# Side-chain swaps in an antibody Fv against a PEGA domain-containing protein

The target, a PEGA domain-containing protein from Alcaligenaceae: MAVRVAVRPWGEVLINGRSRGVSPPLREISLAPGRYQVTVRNASAGDHSMTLTVAPDRPAVISHEFK

The starting antibody Fv: VH: QVKLVQSGAEVKKPGASVKVSCKASGYNFANYLIAWVRQAPGQGLEWIGEILPAAGATNYAQKFQGRATMTADTSTSTVYMELSSLRSEDTAVYYCARTESYYYPMDVWGQGTTVTVSS VL: DIQMTQSPSSLSASVGDRVTITCQASQDIDDELNWYQQKPGKAPKLLIYYADKLQSGVPSRFSGSGSGTDYTFTISSLQPEDIATYYCQQYDSSPYTFGGGTKVEIK

Numbering is sequential along each chain. Antibody residues are marked VH or VL, and unmarked residues belong to the target. All structures and outcomes here were computed, not measured.

The site combined loop residues Pro9, Trp10, Pro24, Pro25 and Arg27 with strand residues including Arg4, Arg8 and Val22. At the start, CDR-H1 and CDR-H2 covered the prolines, Trp10 and Val22. CDR-H3 met Arg8 and Pro24, while VL engaged Arg4 and Arg27. Each round was compared with the parent, meaning the best design so far.

## Round 1: VH alanine 55 to tryptophan

This CDR-H2 swap was expected to reduce affinity. VH Ala55 had rested against Val22, and the tryptophan also reached Trp10 and Glu12. VH Leu52 replaced VH Ala57 against Val22, suggesting that the bulky ring disturbed a close fit despite touching more of the target.

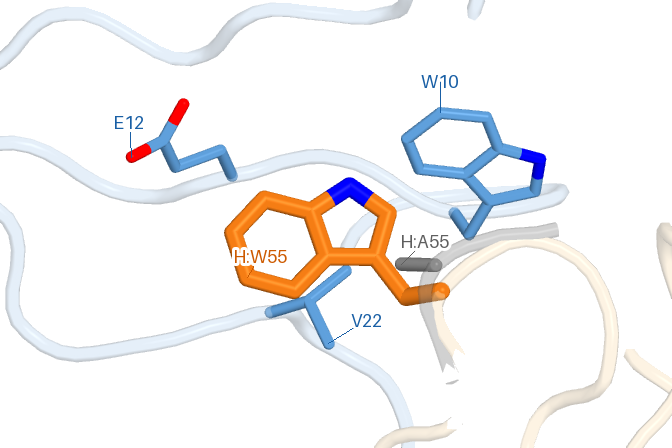
VH alanine 55 to tryptophan beside Trp10, Glu12 and Val22, with the old side chain gray, the new one orange and target residues blue. Only one of the repeated predictions is pictured each time, with dashes for its possible hydrogen bonds; a bond that most other predictions lack is treated as absent in the text.

## Round 2: VH asparagine 31 to phenylalanine and leucine 33 to isoleucine

These CDR-H1 swaps came out far behind in the prediction. VH Asn31 had lain against Pro9 and Trp10, hydrogen bonding to the latter, and VH Leu33 had covered Pro24 and Pro25. The variant could not be placed reliably on the target, so its contacts offered no explanation.

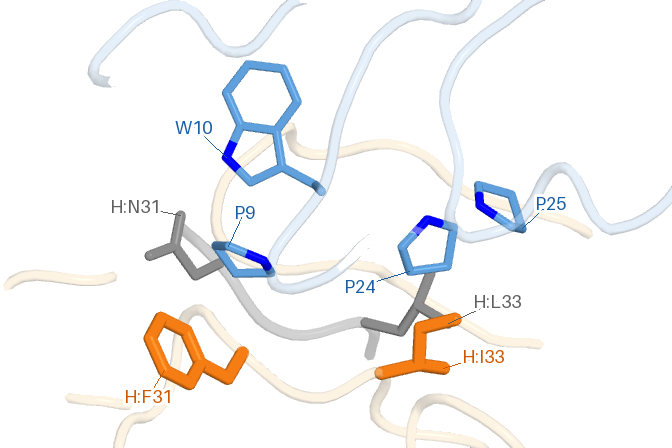
VH asparagine 31 to phenylalanine and leucine 33 to isoleucine, with Pro9, Trp10, Pro24 and Pro25.

## Round 3: VH tyrosine 104 to aspartate, VL tyrosine 96 to leucine

Predicted affinity fell sharply. In CDR-H3, VH Tyr104 had leaned on Pro24, whereas the aspartate found no stable partner. In CDR-L3, VL Leu96 only grazed Arg27, as the tyrosine had. Losing an aromatic face against proline may have mattered, though the swaps were not separated.

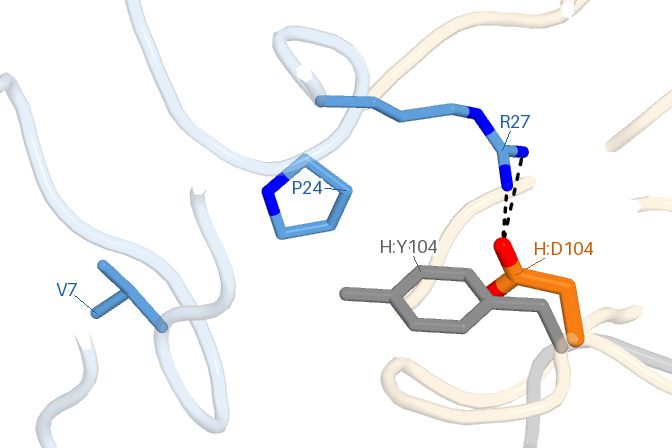
VH tyrosine 104 to aspartate, with Val7, Pro24 and Arg27.

## Round 4: VH asparagine 31 to phenylalanine

On its own, this swap was expected to reduce affinity greatly. The ring still met Pro9 and Trp10 but could not make the hydrogen bond, and VH Tyr104 slipped off Pro24. The position seemed to suit a small polar side chain better than a large hydrophobic one.

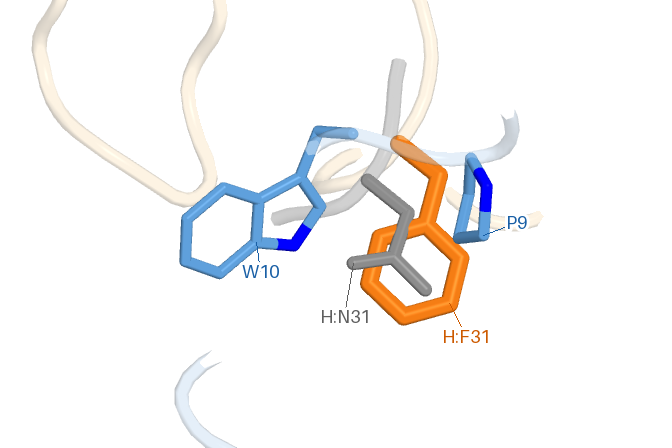
VH asparagine 31 to phenylalanine, with Pro9 and Trp10.

## Round 5: VH asparagine 59 to phenylalanine and tyrosine 102 to aspartate, VL tyrosine 91 to histidine

The prediction put this combination far behind. In the parent, VH Asn59 touched Pro25, VH Tyr102 lay against Arg8 with a backbone hydrogen bond, and the VL Tyr91 backbone bonded to Arg27. No dependable model of the new complex emerged, leaving the cause open.

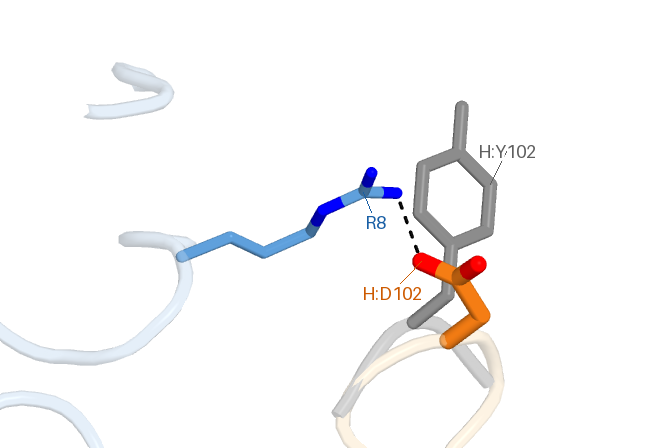
VH tyrosine 102 to aspartate, with Arg8.

## Round 6: VH asparagine 59 to glycine and tyrosine 102 to arginine, VL tyrosine 96 to glutamine

These swaps were expected to reduce affinity. VH Arg102 formed a salt bridge with Glu65 but brought its positive charge close to Arg8, a likely repulsion. VH Gly59 scarcely reached Pro25, and VL Gln96 had no lasting contact. VH Ser101 gained Pro24, but VH Leu33 left Pro25, VH Tyr104 left Pro24, and VL Glu32 lost its salt bridge with Arg27.

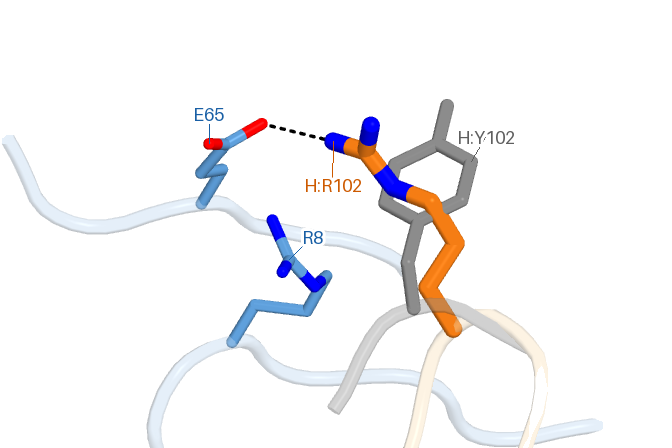
VH tyrosine 102 to arginine, with Arg8 and Glu65.

## Round 7: VL tyrosine 96 to tryptophan

The tryptophan came out behind in the prediction. It settled against Arg27, which the tyrosine had only brushed. Aromatic rings often pair well with arginine, so the contacts did not explain the setback.

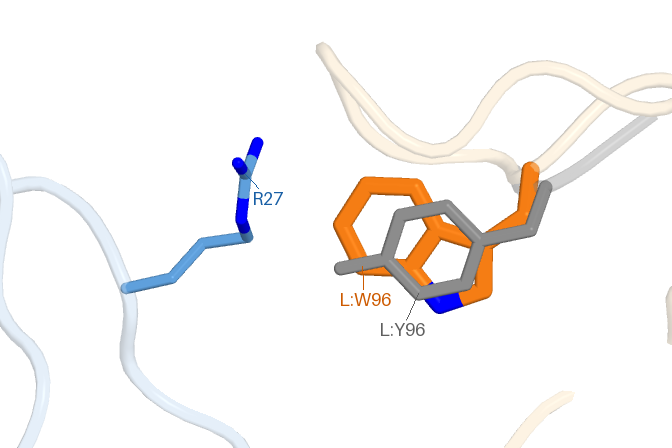
VL tyrosine 96 to tryptophan, with Arg27.

## Round 8: VH serine 101 to tryptophan, VL tyrosine 91 to tryptophan and tyrosine 96 to aspartate

A large loss of affinity was predicted. Both tryptophans kept the existing backbone hydrogen bonds, and VH Trp101 added packing against Arg8 and Pro9. Arg27 changed partners, leaving VL Glu32 for salt bridges with VL Asp96 and VH Glu50. Crowding or this rearranged charge network may have outweighed the gains.

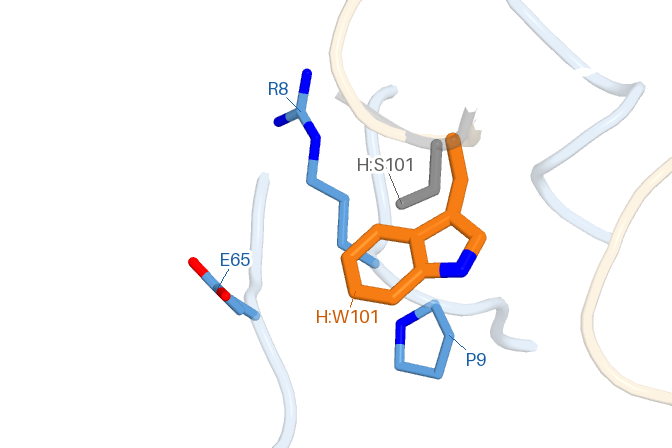
VH serine 101 to tryptophan, with Arg8, Pro9 and Glu65.

## Round 9: VH tyrosine 102 to tryptophan and tyrosine 103 to phenylalanine

This CDR-H3 pair was expected to enhance affinity and became the parent. VH Trp102 gave up the tyrosine's backbone bond to Arg8 but spread across Val7, Arg8, His64 and Glu65. VH Phe103 just brushed Arg8, where its predecessor had no regular contact.

Nearby, VH Glu100 gained a salt bridge with Arg8, and VH Ser101 bonded to the Pro9 backbone and met Pro24. VH Tyr104 left Pro24 and afterwards lay against Arg27. The broad indole ring plausibly suited the strand surface, although neither swap was tested alone.

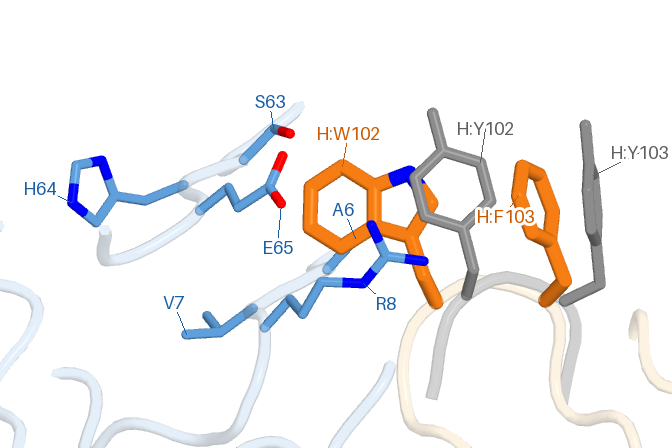
VH tyrosine 102 to tryptophan and tyrosine 103 to phenylalanine, with Val7, Arg8, His64 and Glu65.

## Round 10: VH alanine 30 to leucine

Leucine came out ahead in the prediction and was carried forward. The alanine in CDR-H1 had made no consistent contact, and the leucine only skimmed Trp10, while VH Asn31 lost its hydrogen bond to that residue. These contacts did not account for the gain.

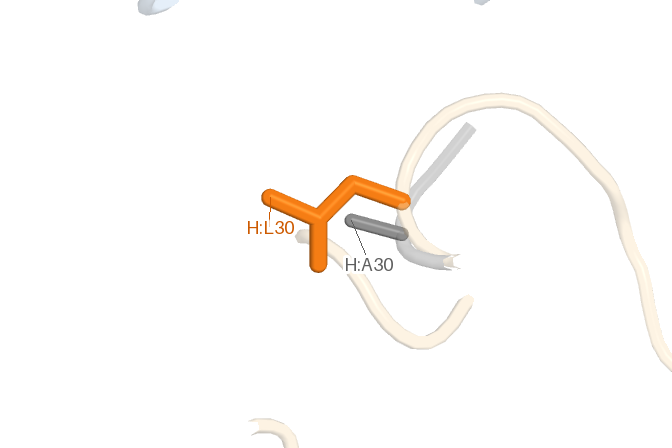
VH alanine 30 to leucine, with no target residue near enough to be drawn.

## Round 11: VH tyrosine 104 to valine, VL aspartate 92 to tryptophan and tyrosine 96 to serine

Together these were expected to reduce affinity substantially. In CDR-L3, VL Trp92 kept a backbone bond to Arg4 but traded the salt bridge for packing. VH Val104 and VL Ser96 both fell away from Arg27, probably leaving it poorly covered. VH Leu52 also lost Pro24, and VH Trp102 lost Val7.

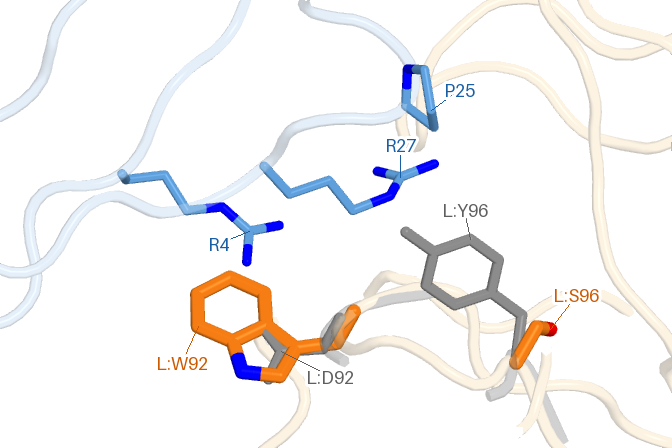
VL aspartate 92 to tryptophan and tyrosine 96 to serine, with Arg4, Pro25 and Arg27.

## Round 12: VH tryptophan 102 to glutamate and tyrosine 104 to phenylalanine, VL tyrosine 96 to leucine

This variant finished far behind in the prediction. VH Glu102 took over the Arg8 salt bridge from VH Glu100 but abandoned the wider strand surface, apparently a poor exchange. VH Phe104 met Pro24 instead of Arg27, and VL Leu96 lost touch with Arg27. VH Asn31 regained its bond to Trp10, while VH Leu52 left Pro24 and VL Asp92 lost its backbone bond to Arg4.

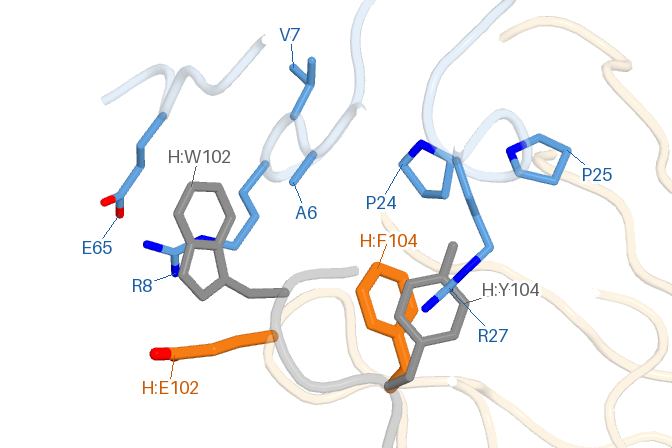
VH tryptophan 102 to glutamate and tyrosine 104 to phenylalanine, with Val7, Arg8, Pro24, Arg27 and Glu65.

## Round 13: VH tyrosine 104 to isoleucine

Affinity was predicted to drop steeply. Isoleucine still touched Arg27, so no lost contact explained the result. A flat aromatic ring may complement arginine's positively charged guanidinium group in a way that a branched aliphatic chain cannot.

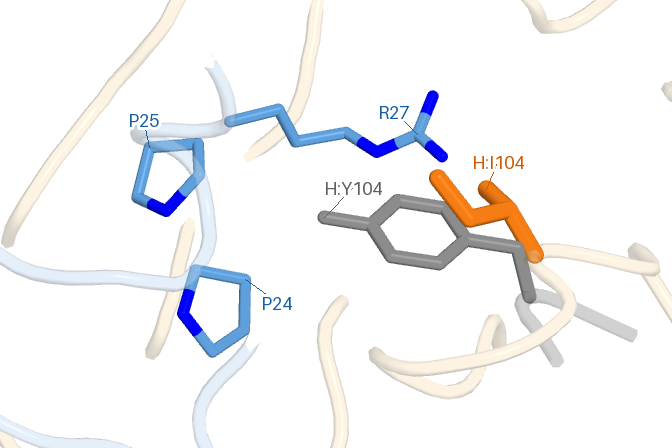
VH tyrosine 104 to isoleucine, with Pro24, Pro25 and Arg27.

## Round 14: VH leucine 30 to alanine and tyrosine 104 to phenylalanine, VL aspartate 92 to phenylalanine

The combination was expected to reduce affinity markedly. VH Phe104 reached Pro24 as well as Arg27, but VL Phe92 lay against Arg4 without the salt bridge or backbone bond. VH Ala30 withdrew from Trp10, undoing an earlier favorable swap, although the VH Asn31 hydrogen bond returned. CDR-H3 also lost its hold on Val7, His64 and the Pro9 backbone. No single cause could be isolated.

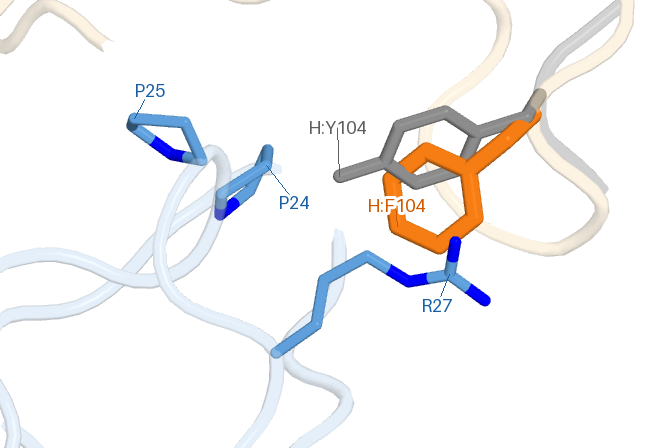
VH tyrosine 104 to phenylalanine, with Pro24, Pro25 and Arg27.

## Round 15: VH tyrosine 104 to leucine, VL glutamate 32 to aspartate

The prediction left this pair far behind. VH Leu104 stayed against Arg27, but in CDR-L1, VL Asp32 lost the salt bridges to Arg4 and Arg27. It had the same charge as glutamate and presumably too little reach. Arg27 turned to VH Glu50 and VL Tyr96, losing its bond to the VL Tyr91 backbone. The missing aromatic ring may also have contributed.

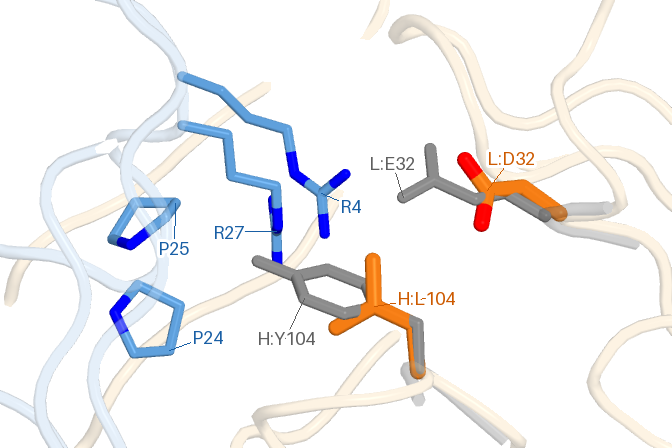
VH tyrosine 104 to leucine and VL glutamate 32 to aspartate, with Arg4, Pro24, Pro25 and Arg27.

## Round 16: VH tyrosine 104 to phenylalanine and proline 105 to serine, VL aspartate 92 to histidine

These swaps were expected to enhance affinity and formed the next parent. VH Phe104 added Pro24 to its Arg27 contact, and VL His92 kept the backbone bond to Arg4 without the salt bridge. VH Ser105, like the proline, stayed clear of the target, though it may have relaxed CDR-H3. VH Ser101 gained packing against Pro9 and VL Tyr96 hydrogen bonded to Arg27, while VH Leu52 left Pro24. VH Phe104 had also appeared in variants that fell behind, so the credit belonged to the combination.

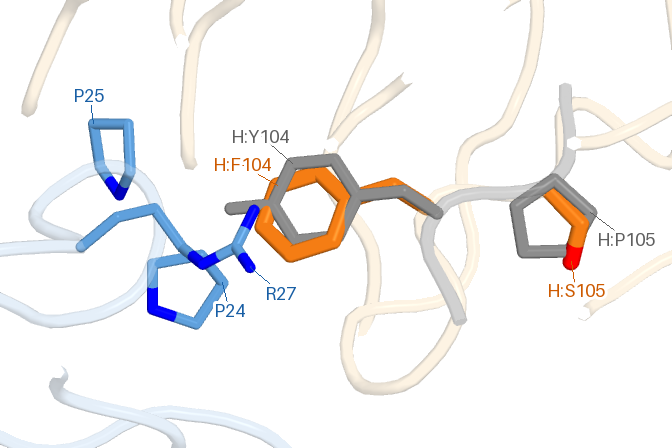
VH tyrosine 104 to phenylalanine and proline 105 to serine, with Pro24, Pro25 and Arg27.

## Round 17: VH alanine 57 to serine, threonine 58 to glutamate and tryptophan 102 to leucine

This set came out far behind in the prediction. In CDR-H2, VH Ser57 still met Pro25 and VH Glu58 remained at its fringe. VH Leu102 touched Ala6, Val7 and Arg8 but missed His64 and Glu65. Its narrower coverage was a plausible cause, though the added polarity near Pro25 was not tested separately.

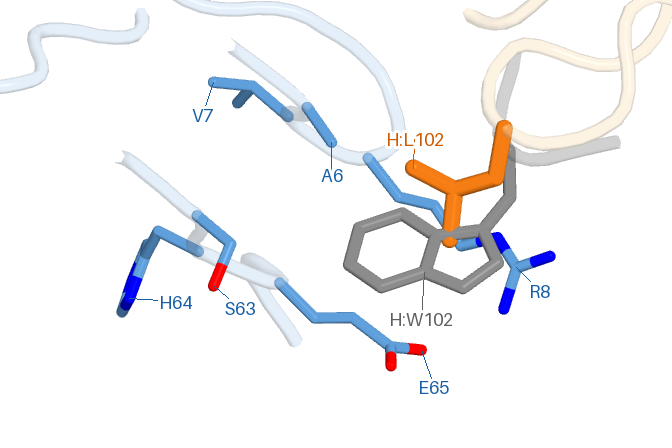
VH tryptophan 102 to leucine, with Ala6, Val7, Arg8, His64 and Glu65.

## The final design

The best design came from round 16 and stood far ahead of the start, with a confidently predicted interface. It carried VH Leu30, Trp102, Phe103, Phe104 and Ser105, together with VL His92.

Its sequence: VH: QVKLVQSGAEVKKPGASVKVSCKASGYNFLNYLIAWVRQAPGQGLEWIGEILPAAGATNYAQKFQGRATMTADTSTSTVYMELSSLRSEDTAVYYCARTESWFFSMDVWGQGTTVTVSS VL: DIQMTQSPSSLSASVGDRVTITCQASQDIDDELNWYQQKPGKAPKLLIYYADKLQSGVPSRFSGSGSGTDYTFTISSLQPEDIATYYCQQYHSSPYTFGGGTKVEIK

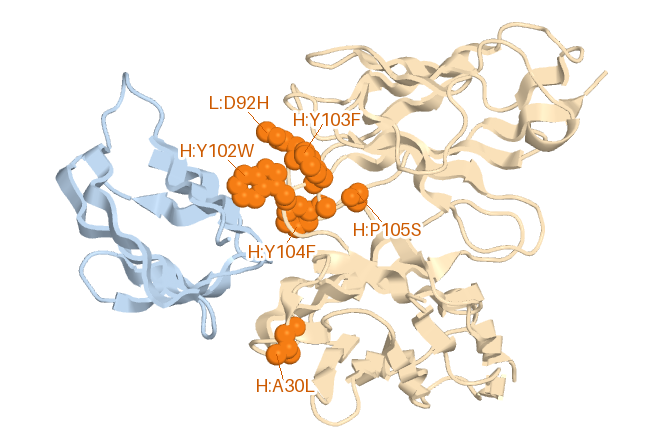
The whole final complex, with the target pale blue, the antibody pale orange and side chains that differ from the start as orange spheres.

## What this target wants from a binder

The predictions favored aromatic side chains in CDR-H3: tryptophan at VH 102 spanning Val7, Arg8, His64 and Glu65, and a ring at VH 104 against Arg27 and Pro24. Variants with charged or aliphatic residues at either position all fell behind.

Around the arginines, they favored VH Glu100 paired with Arg8 and VL Glu32 reaching both Arg4 and Arg27. VL Tyr96 and the backbones of VL Tyr91 and His92 supplied hydrogen bonds. The salt bridge from VL 92 appeared dispensable in the final combination.

Against the prolines, Trp10 and Val22, they favored keeping the modestly sized VH Asn31, Leu33, Ala55 and Ser101, alongside VH Leu30, whose backbone bonded to Trp10 in the final model. They argued against phenylalanine at VH 31 and tryptophan at VH 55 or VL 96, each of which lowered predicted affinity on its own despite lying against the target.